The binder covers a largely helical surface, part hydrophobic and part charged, on an XRE family transcriptional regulator from Bifidobacterium.

Target sequence: MVFTCIEMETRRRMLGLSQADLGVILGLLVPKDPSDPKPVGQQTISRWEEGVNGHEEPPYWVQSALPKVFDRISEIQEALFRRVLPFVESLESGEDGLVHVPMYRSDRAFARALPKMAGWPASLWNSASLRAVDSLDDGREYQFDLVR

Starting design, a 67-residue minibinder with three helices: SSELAFLLFQLFLELGFFLAFGPDPDSEEYKEKARKMLEKKAEEARKRGVPDDKVEEEKSRYEEEIR

Computed backbone of the complex, before any changes:
């Protein structure tokens, strides 16, 4: 089965990822040089999804890698959720009666707060945190704080 | 506190991903490796001053997942 540019875009969007996020994750999961991993640029992802000058297919190596990459991203999102949920449960209410859950404006802010996840997109944390709060029915009031 | 929660999250994150992405999660070799990582991360948490009851609570979640 050929992995088309519209399927690439649709699957990325269903996972809640920006083009830049996918480029970062590709560099982490399938680096061209494993000893020197580098993100794929947002503009490159954009060109693959648009189809280059009438082409509707990404390059062959993209077609080969992306189905497995998308499956792995889904597994990473689930694995991260399994860690973030108990973290959110363990947070205490502040003096204002609210449980304060951080979200991050940028990958840089995320990396400063959680160095063990440096290099990963902040959107993974933000999505897992929202999912965790939405899944809880513990009677507590929550507020998401934007960390710059 | 929130700082304690973040410290525990980061210390055990590597183990969490090992459990999610290990080559054979049902093999006893894989599970024993996970148990060794768990004990190593728990000892590191204690050395950093995490109260033993919080360390044991975190360990319990991972022990259940390893089973």
């Amino acid at each position: 089965m050929v992995f088309t540019c519209i399927e690439m875009e649709t699957r990325r969007r269903m996972l809640g990822l920006s083009q830049a996020d996918l480029g970062v994750i590709l560099g982490l999961l399938v680096p061209k040089d494993p000893s020197d991993p580098k993100p794929v640029g947002q503009q490159t992802i954009s060109r693959w999804e648009e189809g280059v000058n009438g082409h509707e297919e990404p390059p062959y190596w993209v077609q080969s890698a992306l189905p497995k990459v998308f499956d792995r991203i889904s597994e990473i999102q689930e694995a991260l959720f399994r860690r973030v949920l108990p973290f959110v449960e363990s947070l205490e209410s502040g003096e204002d009666g609210l449980v304060h859950v951080p979200m991050y404006r940028s990958d840089r802010a995320f990396a400063r707060a959680l160095p063990k996840m440096a290099g990963w997109p902040a959107s993974l944390w933000n999505s897992a945190s929202l999912r965790a709060v939405d899944s809880l029915d513990d009677g507590r009031e929550y507020q998401f704080d934007l960390v710059r | 506190s929130s700082e304690l929660a973040f410290l525990l999250f980061q210390l055990f994150l590597e183990l969490g991903f090992f459990l999610a992405f290990g080559p054979d999660p049902d093999s006893e070799e894989y599970k024993e490796k996970a148990r060794k990582m768990l004990e190593k991360k728990a000892e590191e948490a204690r050395k950093r001053g995490v109260p033993d009851d919080k360390v044991e609570e975190e360990k319990s979640r991972y022990e259940e997942e390893i089973r």

All structures and changes in binding described here are computed predictions, not measurements. Each step is made on, and compared with, the incumbent, the best design so far. Changes are always to the binder; of the residues named, those numbered above 67 belong to the target and the rest to the binder.

What does Ser2Gly/Phe9Trp do in helix 1, where Ser2 grazes target Leu91 and Phe9 nestles among Arg83, Val84, Leu114 and Trp125? Predicted affinity is lower, and the starting design stays. The variant cannot be placed reliably on the target. Tryptophan may be too bulky here, or glycine may loosen the start of the helix; the pair does not separate these effects.

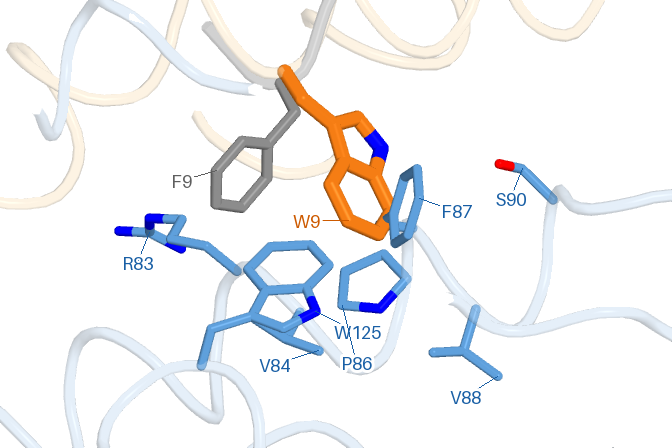
Phe9Trp overlaid on the incumbent's pose, with the old side chain gray, the new one orange, and target residues, including Arg83, Val84, Phe87 and Trp125, blue. These views use one predicted model apiece and draw its polar contacts as dashes; the description keeps to bonds found in a majority of the models.

Gly16, in helix 1, makes a backbone hydrogen bond to target Arg83; how does Gly16Ser fare? It ranks worse and is dropped. Its contacts are uncertain, but glycine has no side chain, so even a small addition might crowd the arginine.

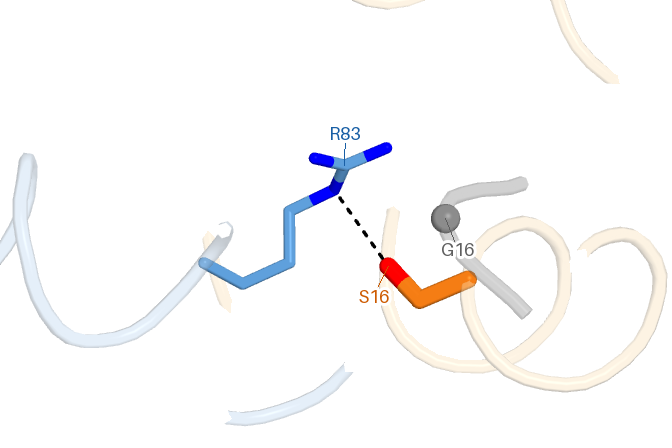
Gly16Ser beside target Arg83.

What follows from Phe17Tyr, at a helix 1 position resting against target Ala79? The change is predicted to weaken binding and is not kept. No dependable model of the complex emerges. Plausibly, the added hydroxyl lands in nonpolar surroundings without a hydrogen-bond partner.

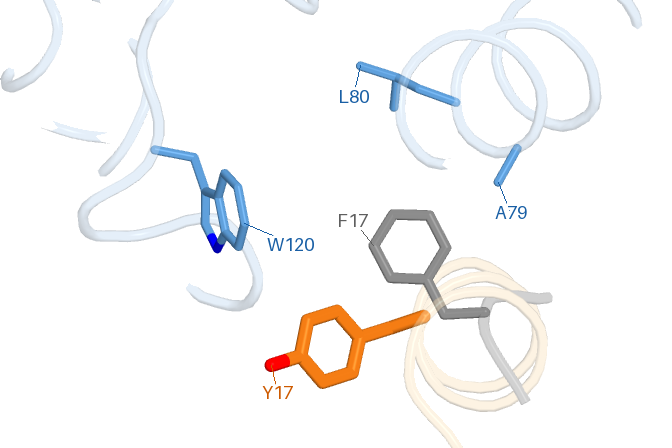
Phe17Tyr with target Ala79, Leu80 and Trp120.

Gly16 in helix 1 and Tyr62 in helix 3 both contact target Arg83; what is the effect of Gly16Trp/Tyr62His? The pair is expected to reduce affinity, so the incumbent stands. The binding geometry is unresolved. Crowding at position 16 would agree with the serine result, though losing the tyrosine may also matter.

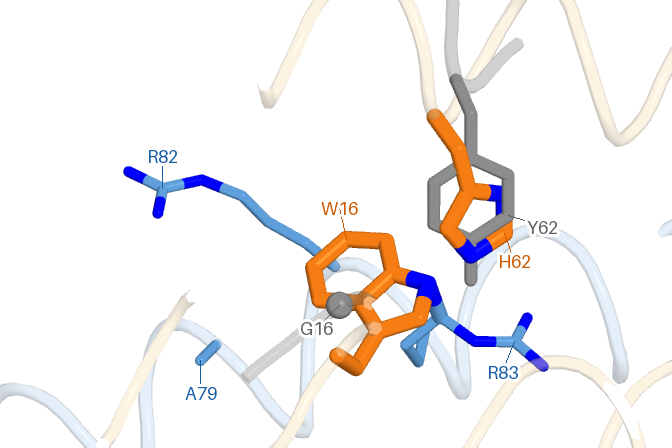
Gly16Trp/Tyr62His with target Ala79, Arg82 and Arg83.

How does Ser60Lys compare, given that this helix 3 serine has no lasting contact with the target? It ranks better and becomes the incumbent. Lys60 makes no lasting contact either, and the hydrogen bond from Gly16 to target Arg83 disappears, so the contacts do not explain the gain. Lysine favors helices more than serine does and may steady the binder's fold.

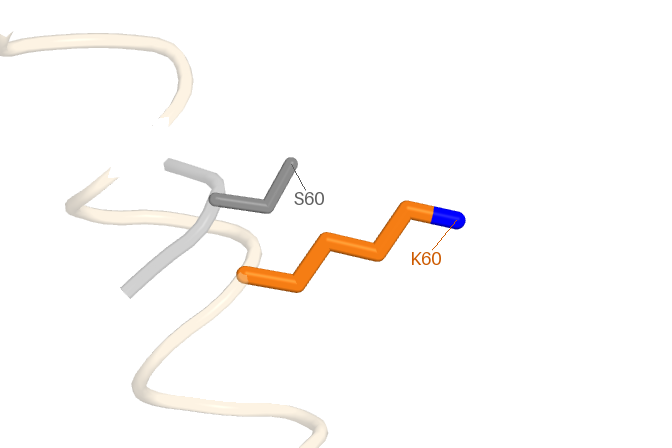
Ser60Lys, with no target residue near enough to draw.

With Gly16 now only brushing target Arg83, what does Gly16Glu do? Predicted affinity is far lower, and glycine stays. The model finds no reliable placement. Although an acid might be expected to suit an arginine, every replacement here has accompanied a loss, suggesting that space matters more than charge at this position.

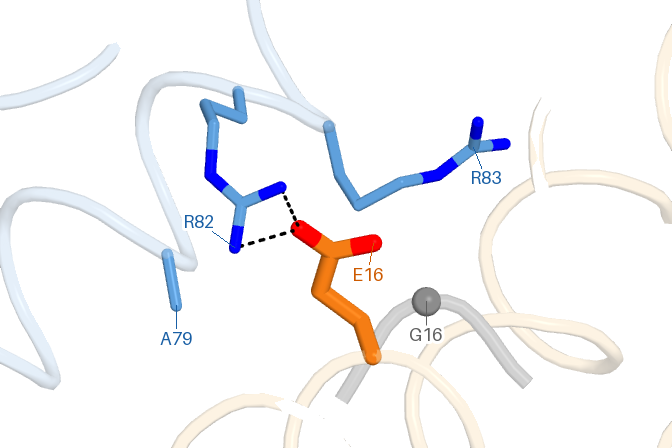
Gly16Glu with target Ala79, Arg82 and Arg83.

Ala5 in helix 1 lies against target Phe87, and Glu65 in helix 3 forms salt bridges with Arg82 and Arg83; what comes of Ala5His/Glu65Asp? The variant ranks far worse and is discarded, its contacts undetermined. Histidine could crowd Phe87, while aspartate keeps the charge but may not reach the arginines. Either could be responsible.

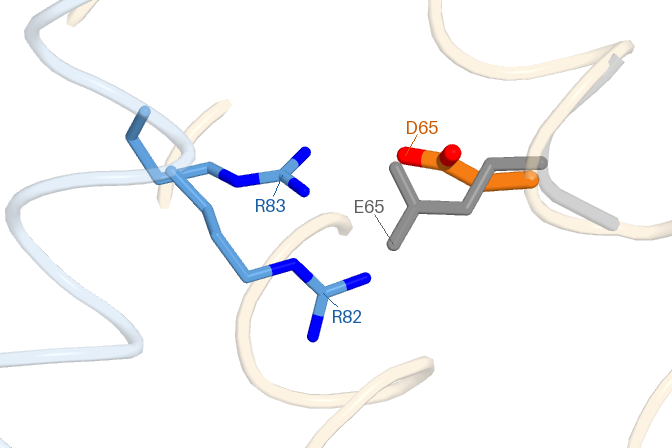
Glu65Asp overlaid on the incumbent's pose, near target Arg82 and Arg83.

What about Phe21Asp/Arg61Gln, where Phe21 in helix 1 covers target Arg72, Glu75, Ile76 and Ala79, and Arg61 in helix 3 leans on Pro86? Together they are predicted to weaken binding greatly, and neither is kept. There is no trustworthy structure to inspect. Aspartate would remove a broad nonpolar surface and bring negative charge near Glu75, but the glutamine's share is unknown.

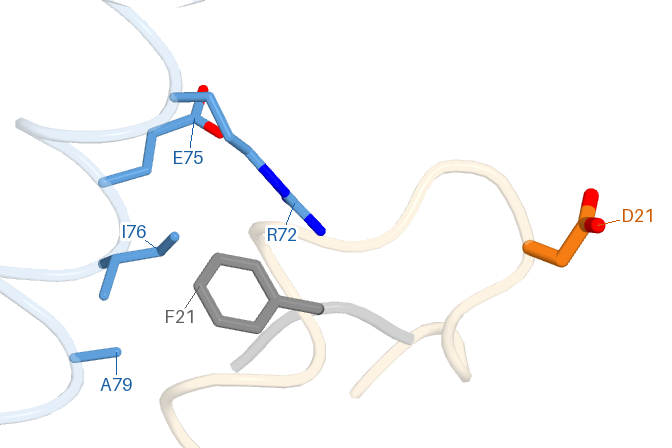
Phe21Asp overlaid on the incumbent's pose, with target Arg72, Glu75, Ile76 and Ala79.

How does Glu65Gln affect the design, replacing the glutamate paired with target Arg82 and Arg83? It is expected to reduce affinity sharply, and the incumbent holds. The variant's position on the target is uncertain. Glutamine is about the same size as glutamate but neutral, which points to the lost charge as the likely cause.

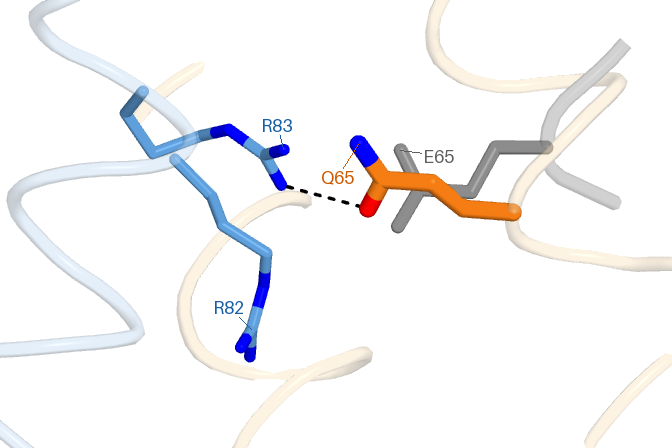
Glu65Gln with target Arg82 and Arg83.

In helix 1, Ser2 lightly touches target Leu91, and Ala20 just reaches Ala79 and Arg82; what does Ser2Lys/Ala20Gly bring? It ranks far worse and is set aside, with no clear binding mode. Glycine may destabilize the helix, and lysine may sit poorly at its partly positive amino end, but neither change is tested alone.

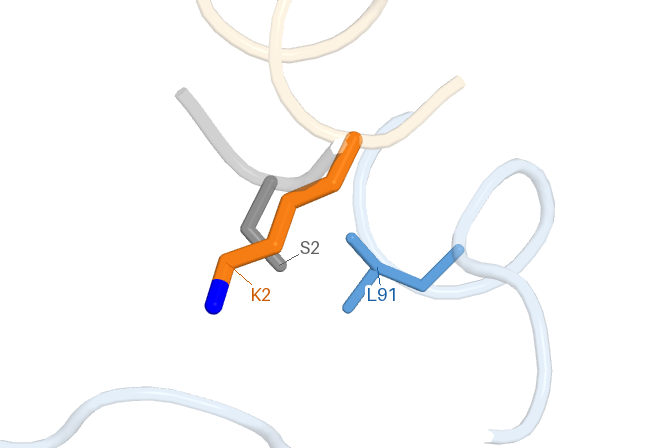
Ser2Lys beside target Leu91.

What happens with Phe6Val, where the helix 1 ring meets target Phe87, Leu114 and Trp125? Predicted affinity is lower, so Phe6 remains. The new contacts cannot be read with confidence. Valine is hydrophobic too, but probably too short to span this patch, and it is less suited to a helix.

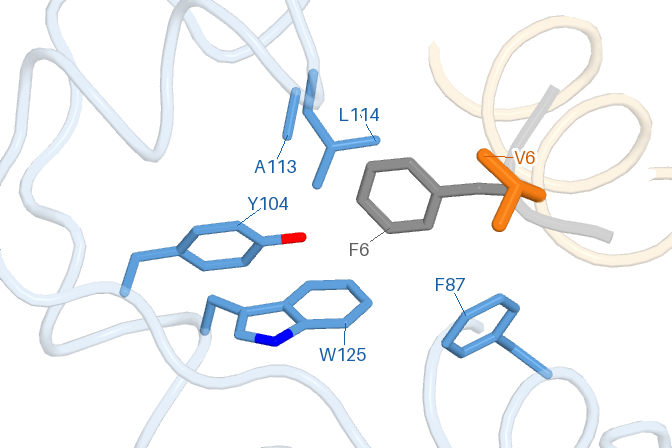
Phe6Val with target Phe87, Tyr104, Ala113, Leu114 and Trp125.

Phe9 sits among target Arg83, Val84, Phe87, Leu114 and Trp125; how does Phe9Tyr perform? It is predicted to weaken binding greatly and is dropped. No convincing complex is modelled. The likely inference is that this mostly nonpolar pocket has neither room nor a partner for a hydroxyl.

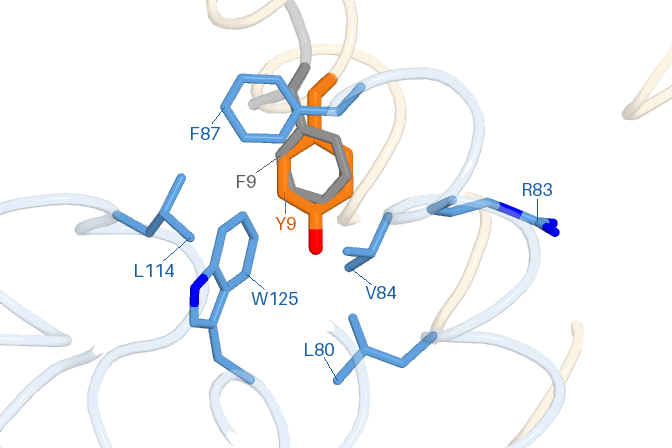
Phe9Tyr with target Leu80, Arg83, Val84, Phe87, Leu114 and Trp125.

And what of Phe9Ile, replacing the same ring in the same pocket? This ranks far worse, leaving the incumbent in place, and its placement is again unreliable. A smaller, branched side chain presumably cannot fill the space of a flat ring. Taken together, the variants at position 9 suggest a close fit to phenylalanine.

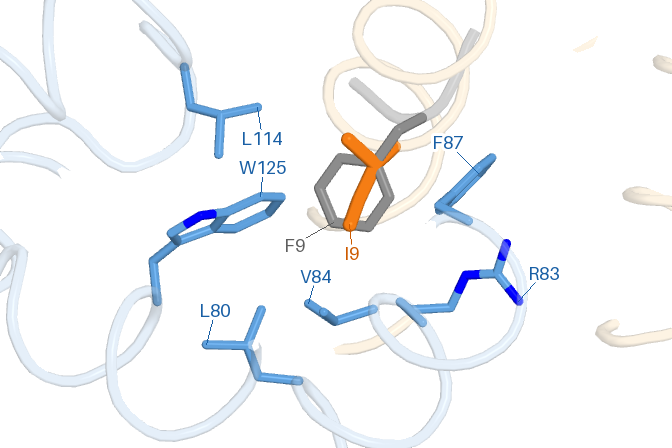
Phe9Ile with target Leu80, Arg83, Val84, Phe87, Leu114 and Trp125.

How does Glu65Asn fare in place of the glutamate that bridges to target Arg82 and Arg83? It is expected to reduce affinity greatly and is not kept. Its contacts remain unclear, but asparagine is both neutral and shorter, so the missing salt bridges are the probable cause.

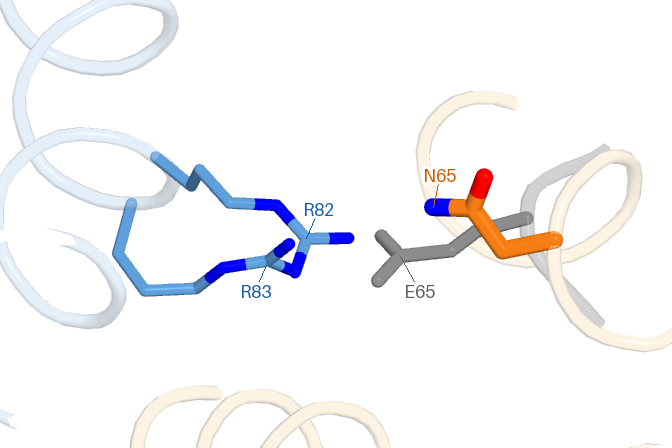
Glu65Asn overlaid on the incumbent's pose, near target Arg82 and Arg83.

What does Ala20Glu do in helix 1, where the alanine makes only glancing contact with target Ala79 and Arg82? Predicted affinity is far higher, and the change joins Lys60 in the incumbent. Glu20 lies against Ala79 and Arg83 and forms salt bridges with Arg82 and Arg83, probably supplying the reach and charge that alanine lacks.

Elsewhere, binder Leu13 gains contact with target Leu114, Glu14 pairs with target Lys116, and Gly16 recovers its backbone hydrogen bond to Arg83. Glu65 gives up its bridge to Arg82.

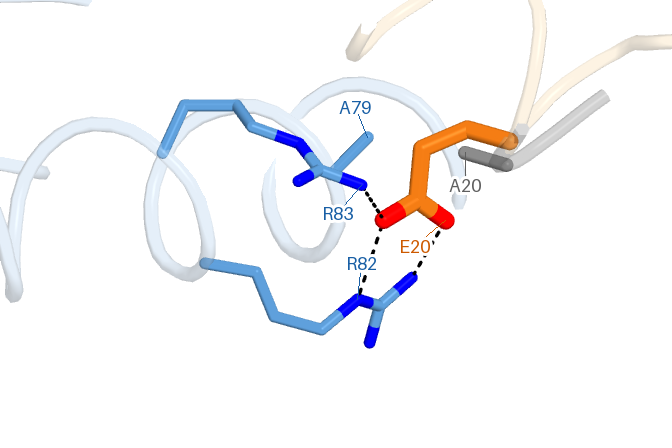
Ala20Glu with target Ala79, Arg82 and Arg83.

Ser1, in the loop before helix 1, has no consistent target contact, while Glu65 pairs with target Arg83; what follows from Ser1Tyr/Glu65Tyr? The pair ranks far worse, and the incumbent stands. The modelled complex is unreliable. Losing the salt bridge would fit the other results at position 65, although the tyrosine at position 1 may contribute.

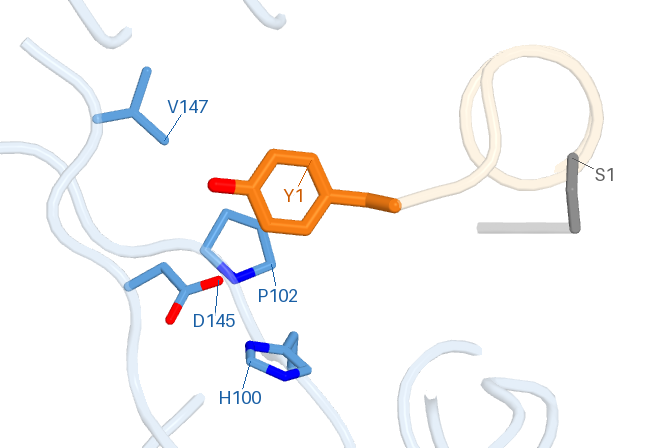
Ser1Tyr overlaid on the incumbent's pose, with target His100, Pro102, Asp145 and Val147.

What comes of Ser2Asn/Leu4Asp in helix 1, where Ser2 skims target Leu91 and Leu4 has no regular partner on the target? The pair is predicted to strengthen binding, and both changes enter the incumbent. Asn2 rests against Leu91 and Glu92 and makes a hydrogen bond to the backbone of Glu92. Asp4 makes no lasting target contact, though its negative charge may stabilize the helix's amino end. Either change could account for the gain.

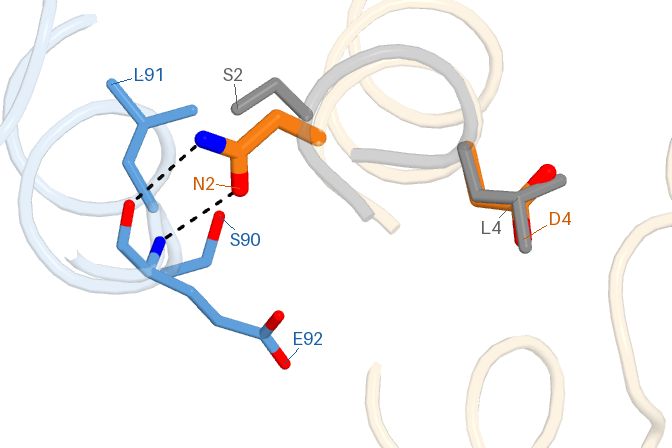
Ser2Asn/Leu4Asp with target Ser90, Leu91 and Glu92.

How does Phe21Ile compare, replacing the ring that lies across target Arg72, Glu75, Ile76 and Ala79? Predicted affinity is lower, and Phe21 stays. Ile21 only grazes Arg72, Glu75 and Ile76 and no longer meets Ala79, suggesting that this position needs reach as well as nonpolar character.

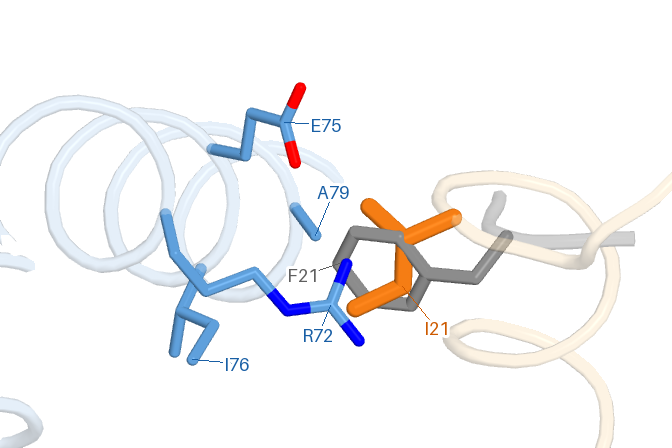
Phe21Ile with target Arg72, Glu75, Ile76 and Ala79.

The best design overall carries Ser2Asn/Leu4Asp/Ala20Glu/Ser60Lys. It ranks far better than the start, and its interface is modelled with confidence.

Final sequence: SNEDAFLLFQLFLELGFFLEFGPDPDSEEYKEKARKMLEKKAEEARKRGVPDDKVEEEKKRYEEEIR

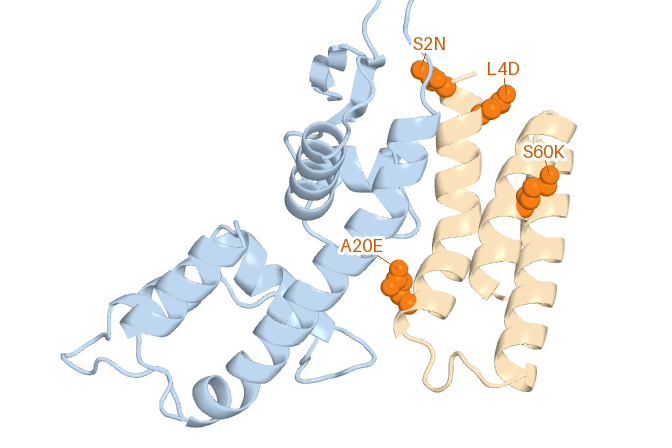
The whole final complex, with the target pale blue, the binder pale orange, and side chains that differ from the start as orange spheres.

Against this target, the predictions favor a nonpolar face on helix 1 bordered by acids. Phe6 and Phe9 cover the patch around target Phe87 and Trp125, supported by Ala5 and Leu13, while Phe17 meets Ala79 and Leu80, and Phe21 lies over Ile76 and its neighbors. Glutamates at positions 20 and 65 complement target Arg83, with Glu20 also engaging Arg82. Asn2, which reaches the loop at target Glu92, is favored together with Asp4, and Lys60 helps without any lasting target contact.

The predictions argue against shrinking the rings at positions 6, 9 and 21, adding a hydroxyl at 9 or 17, giving position 16 a side chain, or removing the charge at 65. Where a charge goes also matters: near the same target arginines, glutamate greatly raises predicted affinity at position 20 and greatly lowers it at position 16.